# Mutating a nanobody against a HAD hydrolase-like protein

The target was a HAD hydrolase-like protein from Campylobacterales, or possibly one domain of it.

Target sequence: MINIENIKNIIFDFDGVILDSVELKTQSFAELFKEFTKNKVQELVKYHIQNCGISRYHKIQYFFENILCEEISDKEILNYAKLYSQLTKEKI

Starting nanobody, numbered sequentially rather than by an antibody scheme: DVQLVESGGGLVHPGGSLRLSCAASGRTFSRYNMGWFRQAPGKDREFVAAIRRSDGSTYYADSVQGRFTISRDNDKNSVYLQMNSLKPEDTAVYYCAAVRLPLSFDDESQYVYWGRGTQVTVSS

Predicted structure:
């Protein structure tokens, strides 16, 4: 189980204004994939936190192909990356 | 990719009924949320109905609630729109659309795959 309070503590350092960007991105992934079981979404959150340098496109692909074991098209990945970015912007 | 082909459109009198079908191919149909949208001449495309992939929950625009019924058959890779008590204002091209994970079922910009549409004309 990811500790939300610890995630909030990690995010603070942005141009004199502290933003919880890891928490915002984590919430965005959780919201984007909320129709899937809690177990699968938590695996993605763990992967996301452990792989900060990997793009949102790769994280989305990883969720479908490696966590769900389902194929996903490039068109779908691009669509979900847009939705993810929209969710993240809305939480700022 | 998913290909969507609508059928069942046509000309019908006011008060009549039509059943639209949308056949899907290319990927596992049961993994997609499905929606119907429509576009009347000179108007923006608008939401009609949607059905969730996970539990079959249905959503309807206010203008069609109680008259239209969306359903799906995962064995036939198809979604249907039963349209009853049709009115002249239901005249439009009807589009089938698909997406894995919409945030809002009524937001057309979230749907990834679209059919070419089928014409429904309600006229005396």
């Amino acid at each position: 189980m990811i500790n939300i309070e610890n995630i909030k503590n990690i995010i603070f350092d942005f141009d004199g204004v502290i933003l919880d960007s890891v928490e915002l991105k984590t919430q965005s992934f959780a919201e984007l994939f909320k129709e899937f079981t809690k177990n699968k979404v938590q695996e993605l959150v763990k992967y996301h936190i452990q792989n900060c340098g990997i793009s949102r496109y790769h994280k989305i692909q990883y969720f479908f192909e490696n966590i769900l074991c389902e194929e996903i098209s490039d068109k779908e990945i691009l669509n979900y990356a847009k939705l993810y970015s929209q969710l993240t912007k809305e939480k700022i | 990719d998913v290909q969507l082909v609508e059928s069942g459109g046509g000309l019908v009198h006011p008060g009549g009924s039509l059943r639209l079908s949308c056949a899907a191919s290319g990927r596992t149909f049961s993994r997609y949320n499905m929606g119907w949208f429509r576009q009347a001449p000179g108007k923006d495309r608008e939401f009609v109905a949607a059905i969730r992939r996970s539990d079959g929950s249905t959503y309807y625009a206010d203008s069609v609630q109680g008259r239209f019924t969306i359903s799906r058959d995962n064995d036939k890779n198809s979604v249907y729109l039963q349209m009853n008590s049709l009115k002249p204002e239901d005249t439009a091209v009807y589009y089938c659309a698909a997406v894995r994970l919409p945030l809002s079922f009524d937001d057309e910009s979230q749907y990834v795959y679209w059919g070419r549409g089928t014409q429904v004309t309600v006229s005396s």

Every structure and outcome here reflects how a computational model saw the interface, and none was measured at the bench.

1. The first candidate carried two mutations, R53F in CDR2 and P102L in CDR3. R53 had formed a salt bridge with target E35 and rested against target F36, while P102 had no steady partner. The candidate outperformed the starting design in silico and became the reference, the design to build on and compare against. F53 lay against E35 and F36, and L102 still made no lasting contact. Binder N33 and S54 also engaged E35, and binder V99 met target Y80, while binder R27 and Y32 let go of target S73 and E76, respectively. An aromatic ring may suit the surface beside F36, but the two mutations were not separated.

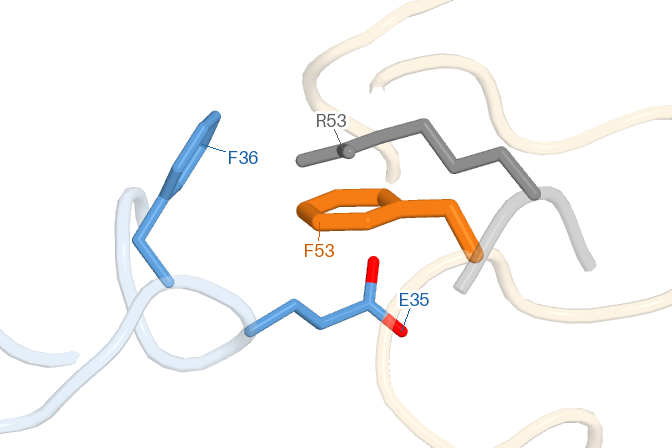
R53F beside target E35 and F36, with the old side chain in gray, the new one in orange and target residues in blue. In every panel, a dashed line is a polar contact in that particular model; the discussion ignores those that don't recur across predictions.

2. Next came L101F in CDR3, where the leucine sat among target L32, F33, F36, F64 and Y80. By the model, this candidate was far less likely to bind. It had no reliable pose, so we cannot say what the phenylalanine touched. Both residues are hydrophobic, which suggests that the rigid ring was too large or poorly shaped for the pocket.

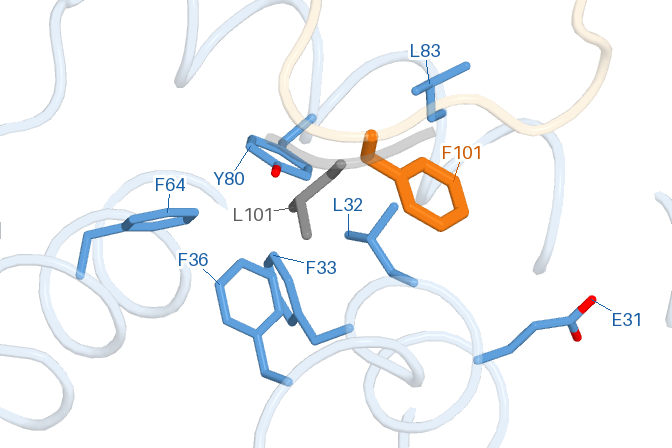
L101F with target E31, L32, F33, F36, F64, Y80 and L83.

3. Y113R replaced a CDR3 tyrosine that hydrogen-bonded to target S73 and E76 and leaned against the latter. The candidate underperformed badly in silico, and the model could not place it with confidence. You might expect arginine to welcome a nearby glutamate, but its charge apparently could not substitute for the tyrosine's ring and hydroxyl.

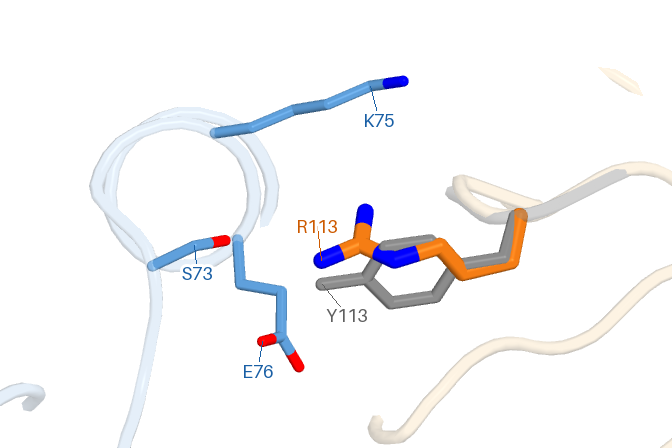
Y113R laid onto the earlier design's pose, with target S73, K75 and E76.

4. This candidate combined F53L in CDR2 with F105L in CDR3. F53 had touched target E35 and F36, whereas F105 had no consistent target contact. The result was expected to be a much weaker binder. Neither leucine held on to the target, binder N33 and S54 lost E35, and binder L101 lost F36. The ring at 53 may have steadied this whole patch, although F105 could also have mattered by supporting the shape of CDR3.

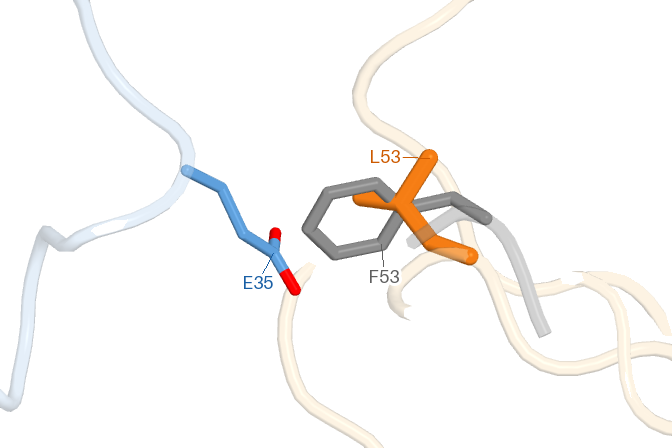
F53L near target E35, with the old binder laid onto the new pose.

5. Y113V put a small, branched side chain in place of the CDR3 tyrosine bonded to target S73 and E76. The model judged binding much less likely and settled on no trustworthy pose. Valine has neither the reach nor the hydroxyl for those hydrogen bonds. Together with the arginine result, this suggested a need for tyrosine's particular geometry.

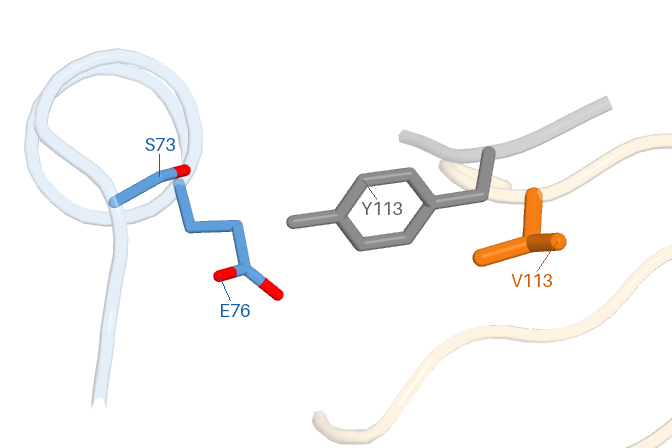
Y113V with target S73 and E76.

6. Q110V altered a CDR3 glutamine that rested on target L83. In silico, the candidate underperformed by a wide margin, and its placement was uncertain. Valine looks like a natural neighbor for leucine, so the old contact did not explain the loss. Perhaps glutamine's length mattered, or branching close to the backbone disturbed the loop.

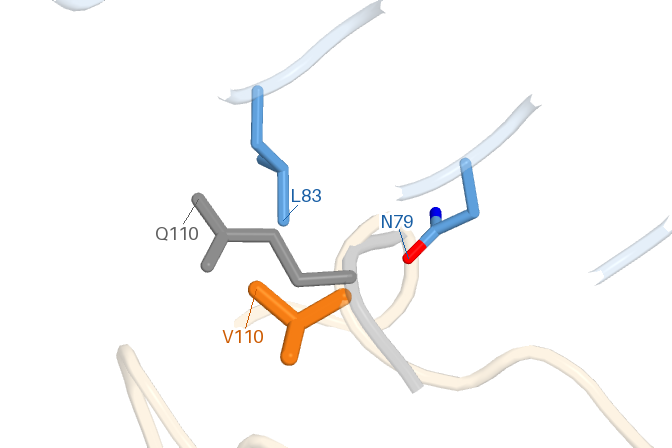
Q110V with target N79 and L83.

7. Two CDR3 mutations came together in L101D and V112L. L101 had occupied the target's hydrophobic pocket, while V112 touched target K75, E76 and N79 and made a backbone hydrogen bond to K75. This candidate was expected to be a far weaker binder. D101 retained only target Y80, and L112 kept K75 and E76 without the hydrogen bond. Among other shifts, binder R100 lost its backbone bond to Y80. Putting a charge among oily side chains was probably costly, but V112L may have shared the blame.

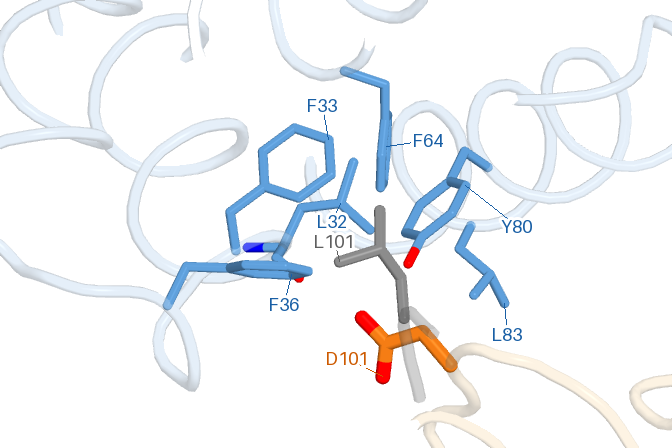
L101D with target L32, F33, F36, F64, Y80 and L83.

8. L101I exchanged the CDR3 leucine lying against target L32, F33, F36, F64 and Y80 for its isomer. By the model, the candidate was more likely to bind, and it became the reference. Isoleucine touched the very same residues, so the contacts alone did not account for the gain. Moving the branch point while keeping the volume may have refined the fit or stiffened the loop.

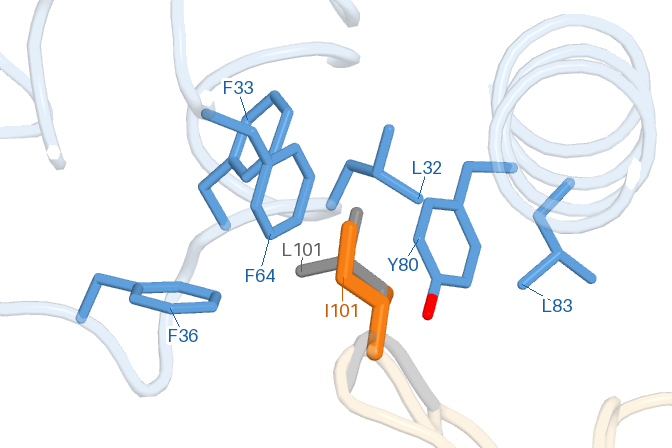
L101I with target L32, F33, F36, F64, Y80 and L83.

9. V99T changed a CDR3 valine that sat against target Y80. The candidate outperformed the reference in silico and took its place. T99 now hydrogen-bonded to Y80, and binder V112 also came into contact with that tyrosine. Threonine has nearly the shape of valine, with a hydroxyl replacing a methyl, so it probably supplied a polar partner without demanding more room.

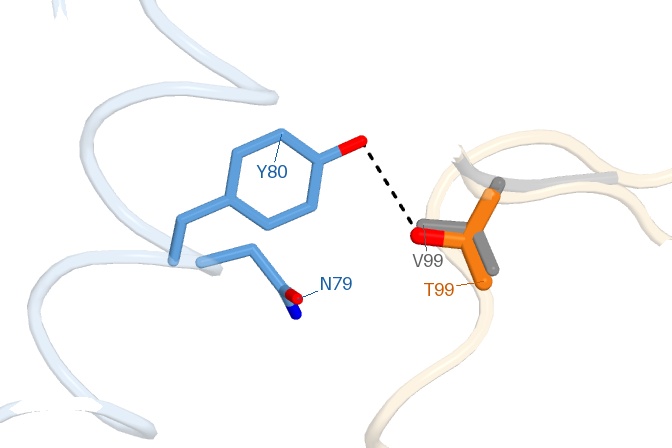
V99T with target N79 and Y80.

10. The next candidate paired I101L with L103F, both in CDR3. In the reference, I101 touched target L32, F33, F64 and Y80, and L103 lay on target L32, L83 and L87. A much weaker binder was predicted. The restored L101 kept its pocket and added target F36, but F103 left L32 and L83, touching target E31 and L87. Since leucine at 101 had served in earlier references, a poor fit of the ring at 103 seemed the likelier cause, though L103F was never tried alone.

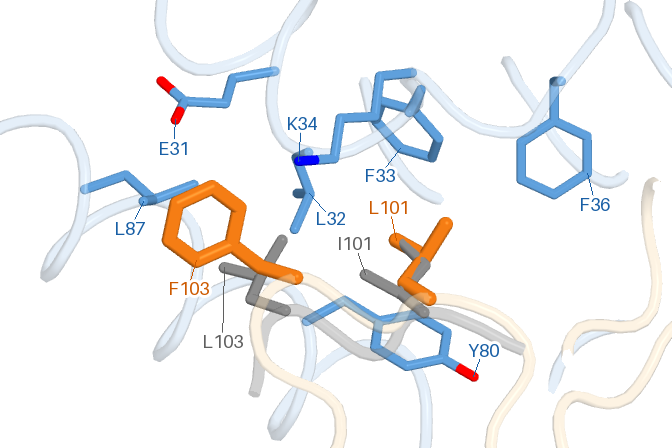
I101L and L103F with target E31, L32, F33, K34, F36, Y80 and L87.

11. In CDR2, S54N lengthened a serine that touched and hydrogen-bonded to target E35. The model found this candidate about as likely to bind as the reference, which stayed. N54 touched E35 without the hydrogen bond, while the backbone of binder L102 gained one to that glutamate. Binder R52 no longer nestled against E35, and binder L103 lost target L83. The gains and losses may have roughly cancelled.

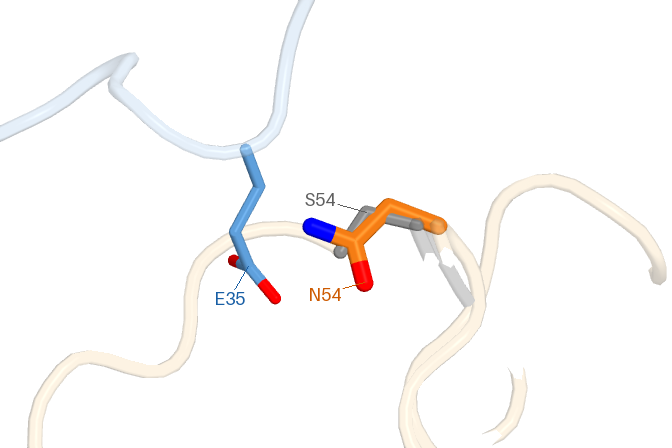
S54N with target E35.

12. R27Y replaced a CDR1 arginine that had no persistent target contact in the reference. Performance in silico was essentially unchanged, and the mutation was not kept. The tyrosine found no partner either, which probably explains the indifference. Elsewhere, binder L103 slipped off target L83 and binder V112 lost its backbone bond to target K75, at no evident cost.

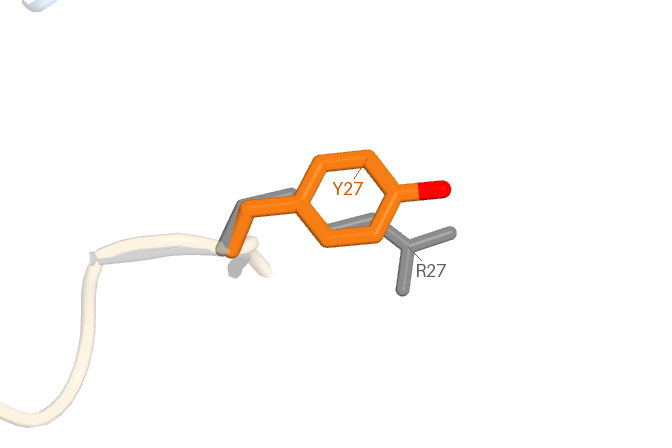
R27Y, with no target residue close enough to be drawn.

13. I101F placed an aromatic ring where the CDR3 isoleucine met target L32, F33, F64 and Y80. The candidate underperformed severely in silico and yielded no dependable pose. This echoed L101F, now with threonine at 99. Although the pocket was lined with aromatic residues, it seemed unable to accommodate another.

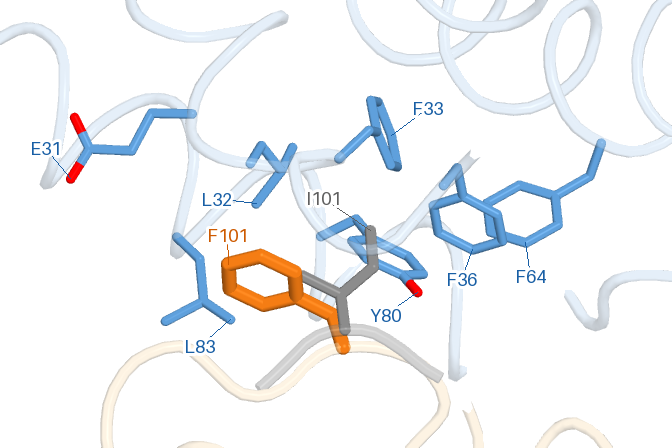
I101F with target E31, L32, F33, F36, F64, Y80 and L83.

14. R31K in CDR1 was then combined with I101F in CDR3. R31 had lain against target F36 and E70, forming a salt bridge with the latter, and I101 had filled the hydrophobic pocket. By the model, binding was far less likely, and no clear arrangement emerged. I101F alone had been enough for such a loss, so we learned little about lysine at 31 except that it offered no rescue.

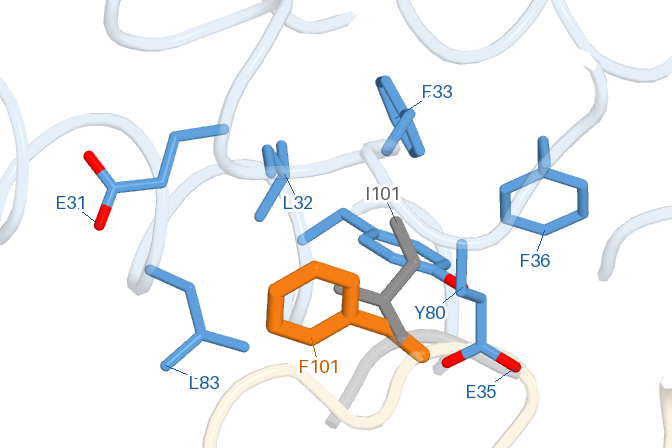
I101F with target E31, L32, F33, E35, F36, Y80 and L83.

15. R31W changed the same CDR1 arginine, with its contact to target F36 and salt bridge to target E70. The candidate was expected to bind about as strongly as the reference and was not carried forward. Tryptophan touched both residues, hydrogen-bonded to E70 and reached target L68. Meanwhile binder R100 lost its own salt bridge to E70, and binder L103 lost target L83. Broader packing may have offset the missing charge pairs.

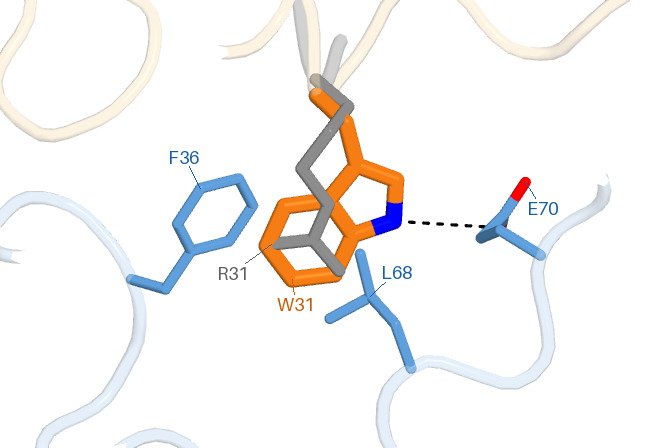
R31W with target F36, L68 and E70.

16. S54F put a ring in place of the CDR2 serine hydrogen-bonded to target E35. In silico the candidate ran about level with the reference, so serine stayed. F54 still touched E35, but the hydrogen bond disappeared, as did the one from binder N33. As with asparagine, the position appeared to have spare room and little dependence on that bond.

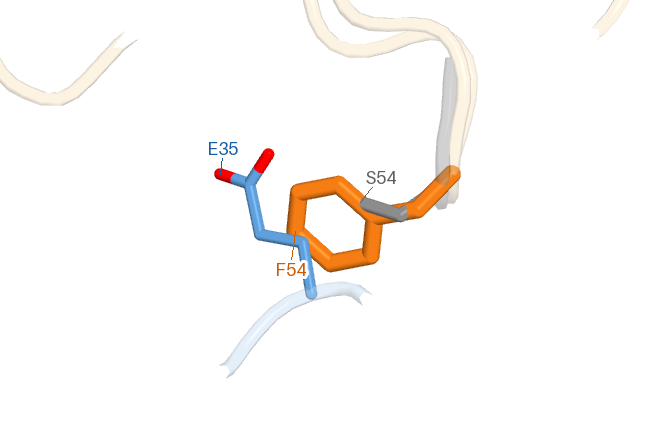
S54F with target E35.

17. R52K swapped a CDR2 arginine that rested against target E35 and formed a salt bridge with it. The modelled likelihood of binding hardly moved, and the reference stood. Lysine preserved the salt bridge without the close packing. Binder R27 gained a salt bridge to target E71, while binder N33 lost its bond to E35 and binder L103 lost target L83. Either positive side chain seemed adequate here.

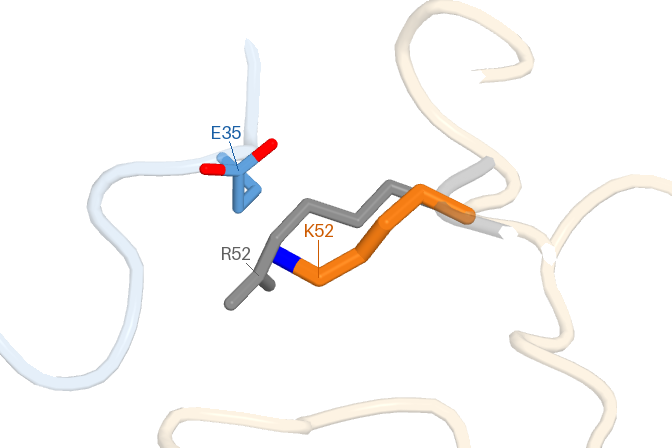
R52K with target E35.

The best design overall was candidate 9, which carried R53F, V99T, L101I and P102L. It was expected to be a far stronger binder than the starting nanobody, and its interface was predicted with confidence.

Final sequence: DVQLVESGGGLVHPGGSLRLSCAASGRTFSRYNMGWFRQAPGKDREFVAAIRFSDGSTYYADSVQGRFTISRDNDKNSVYLQMNSLKPEDTAVYYCAATRILLSFDDESQYVYWGRGTQVTVSS

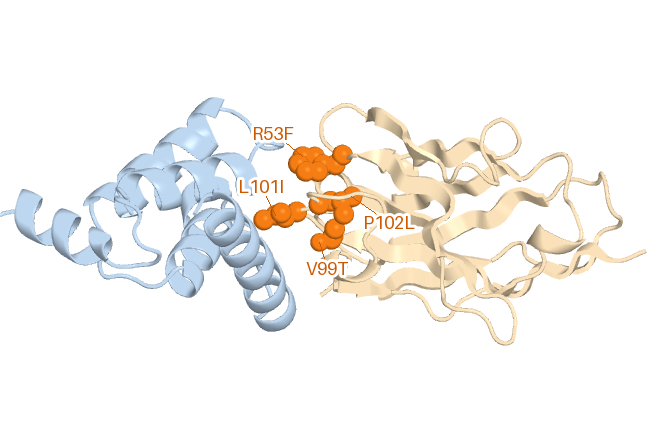
The whole final complex, with the target in pale blue, the binder in pale orange and side chains that differ from the start as orange spheres.

So what did this target want from a binder? The predictions favored a closely fitted CDR3. Position 101 did best with isoleucine, ahead of leucine, in the pocket formed by target L32, F33, F64 and Y80. Threonine at 99 offered a hydroxyl to Y80, leucine at 103 covered target L32, L83 and L87, glutamine at 110 met L83, and tyrosine at 113 bonded to target S73 and E76. Binder R100, bridging target E70 and E76, and binder V112, lying along target K75 and N79, also carried the interface, though neither was mutated alone.

Around target E35 and F36, the predictions favored phenylalanine at 53, with the caveat that it arrived alongside P102L. They accepted either positive residue at 52, arginine or tryptophan at 31, and the substitutions tried at 27 and 54.

They argued against phenylalanine at 101, valine at 110, and arginine or valine at 113. Paired mutations also cast doubt on a negative charge at 101, a ring at 103, and leucine at 53, 105 or 112. Around the hydrophobic pocket, the predictions favored small adjustments of shape and polarity that kept side-chain size nearly constant.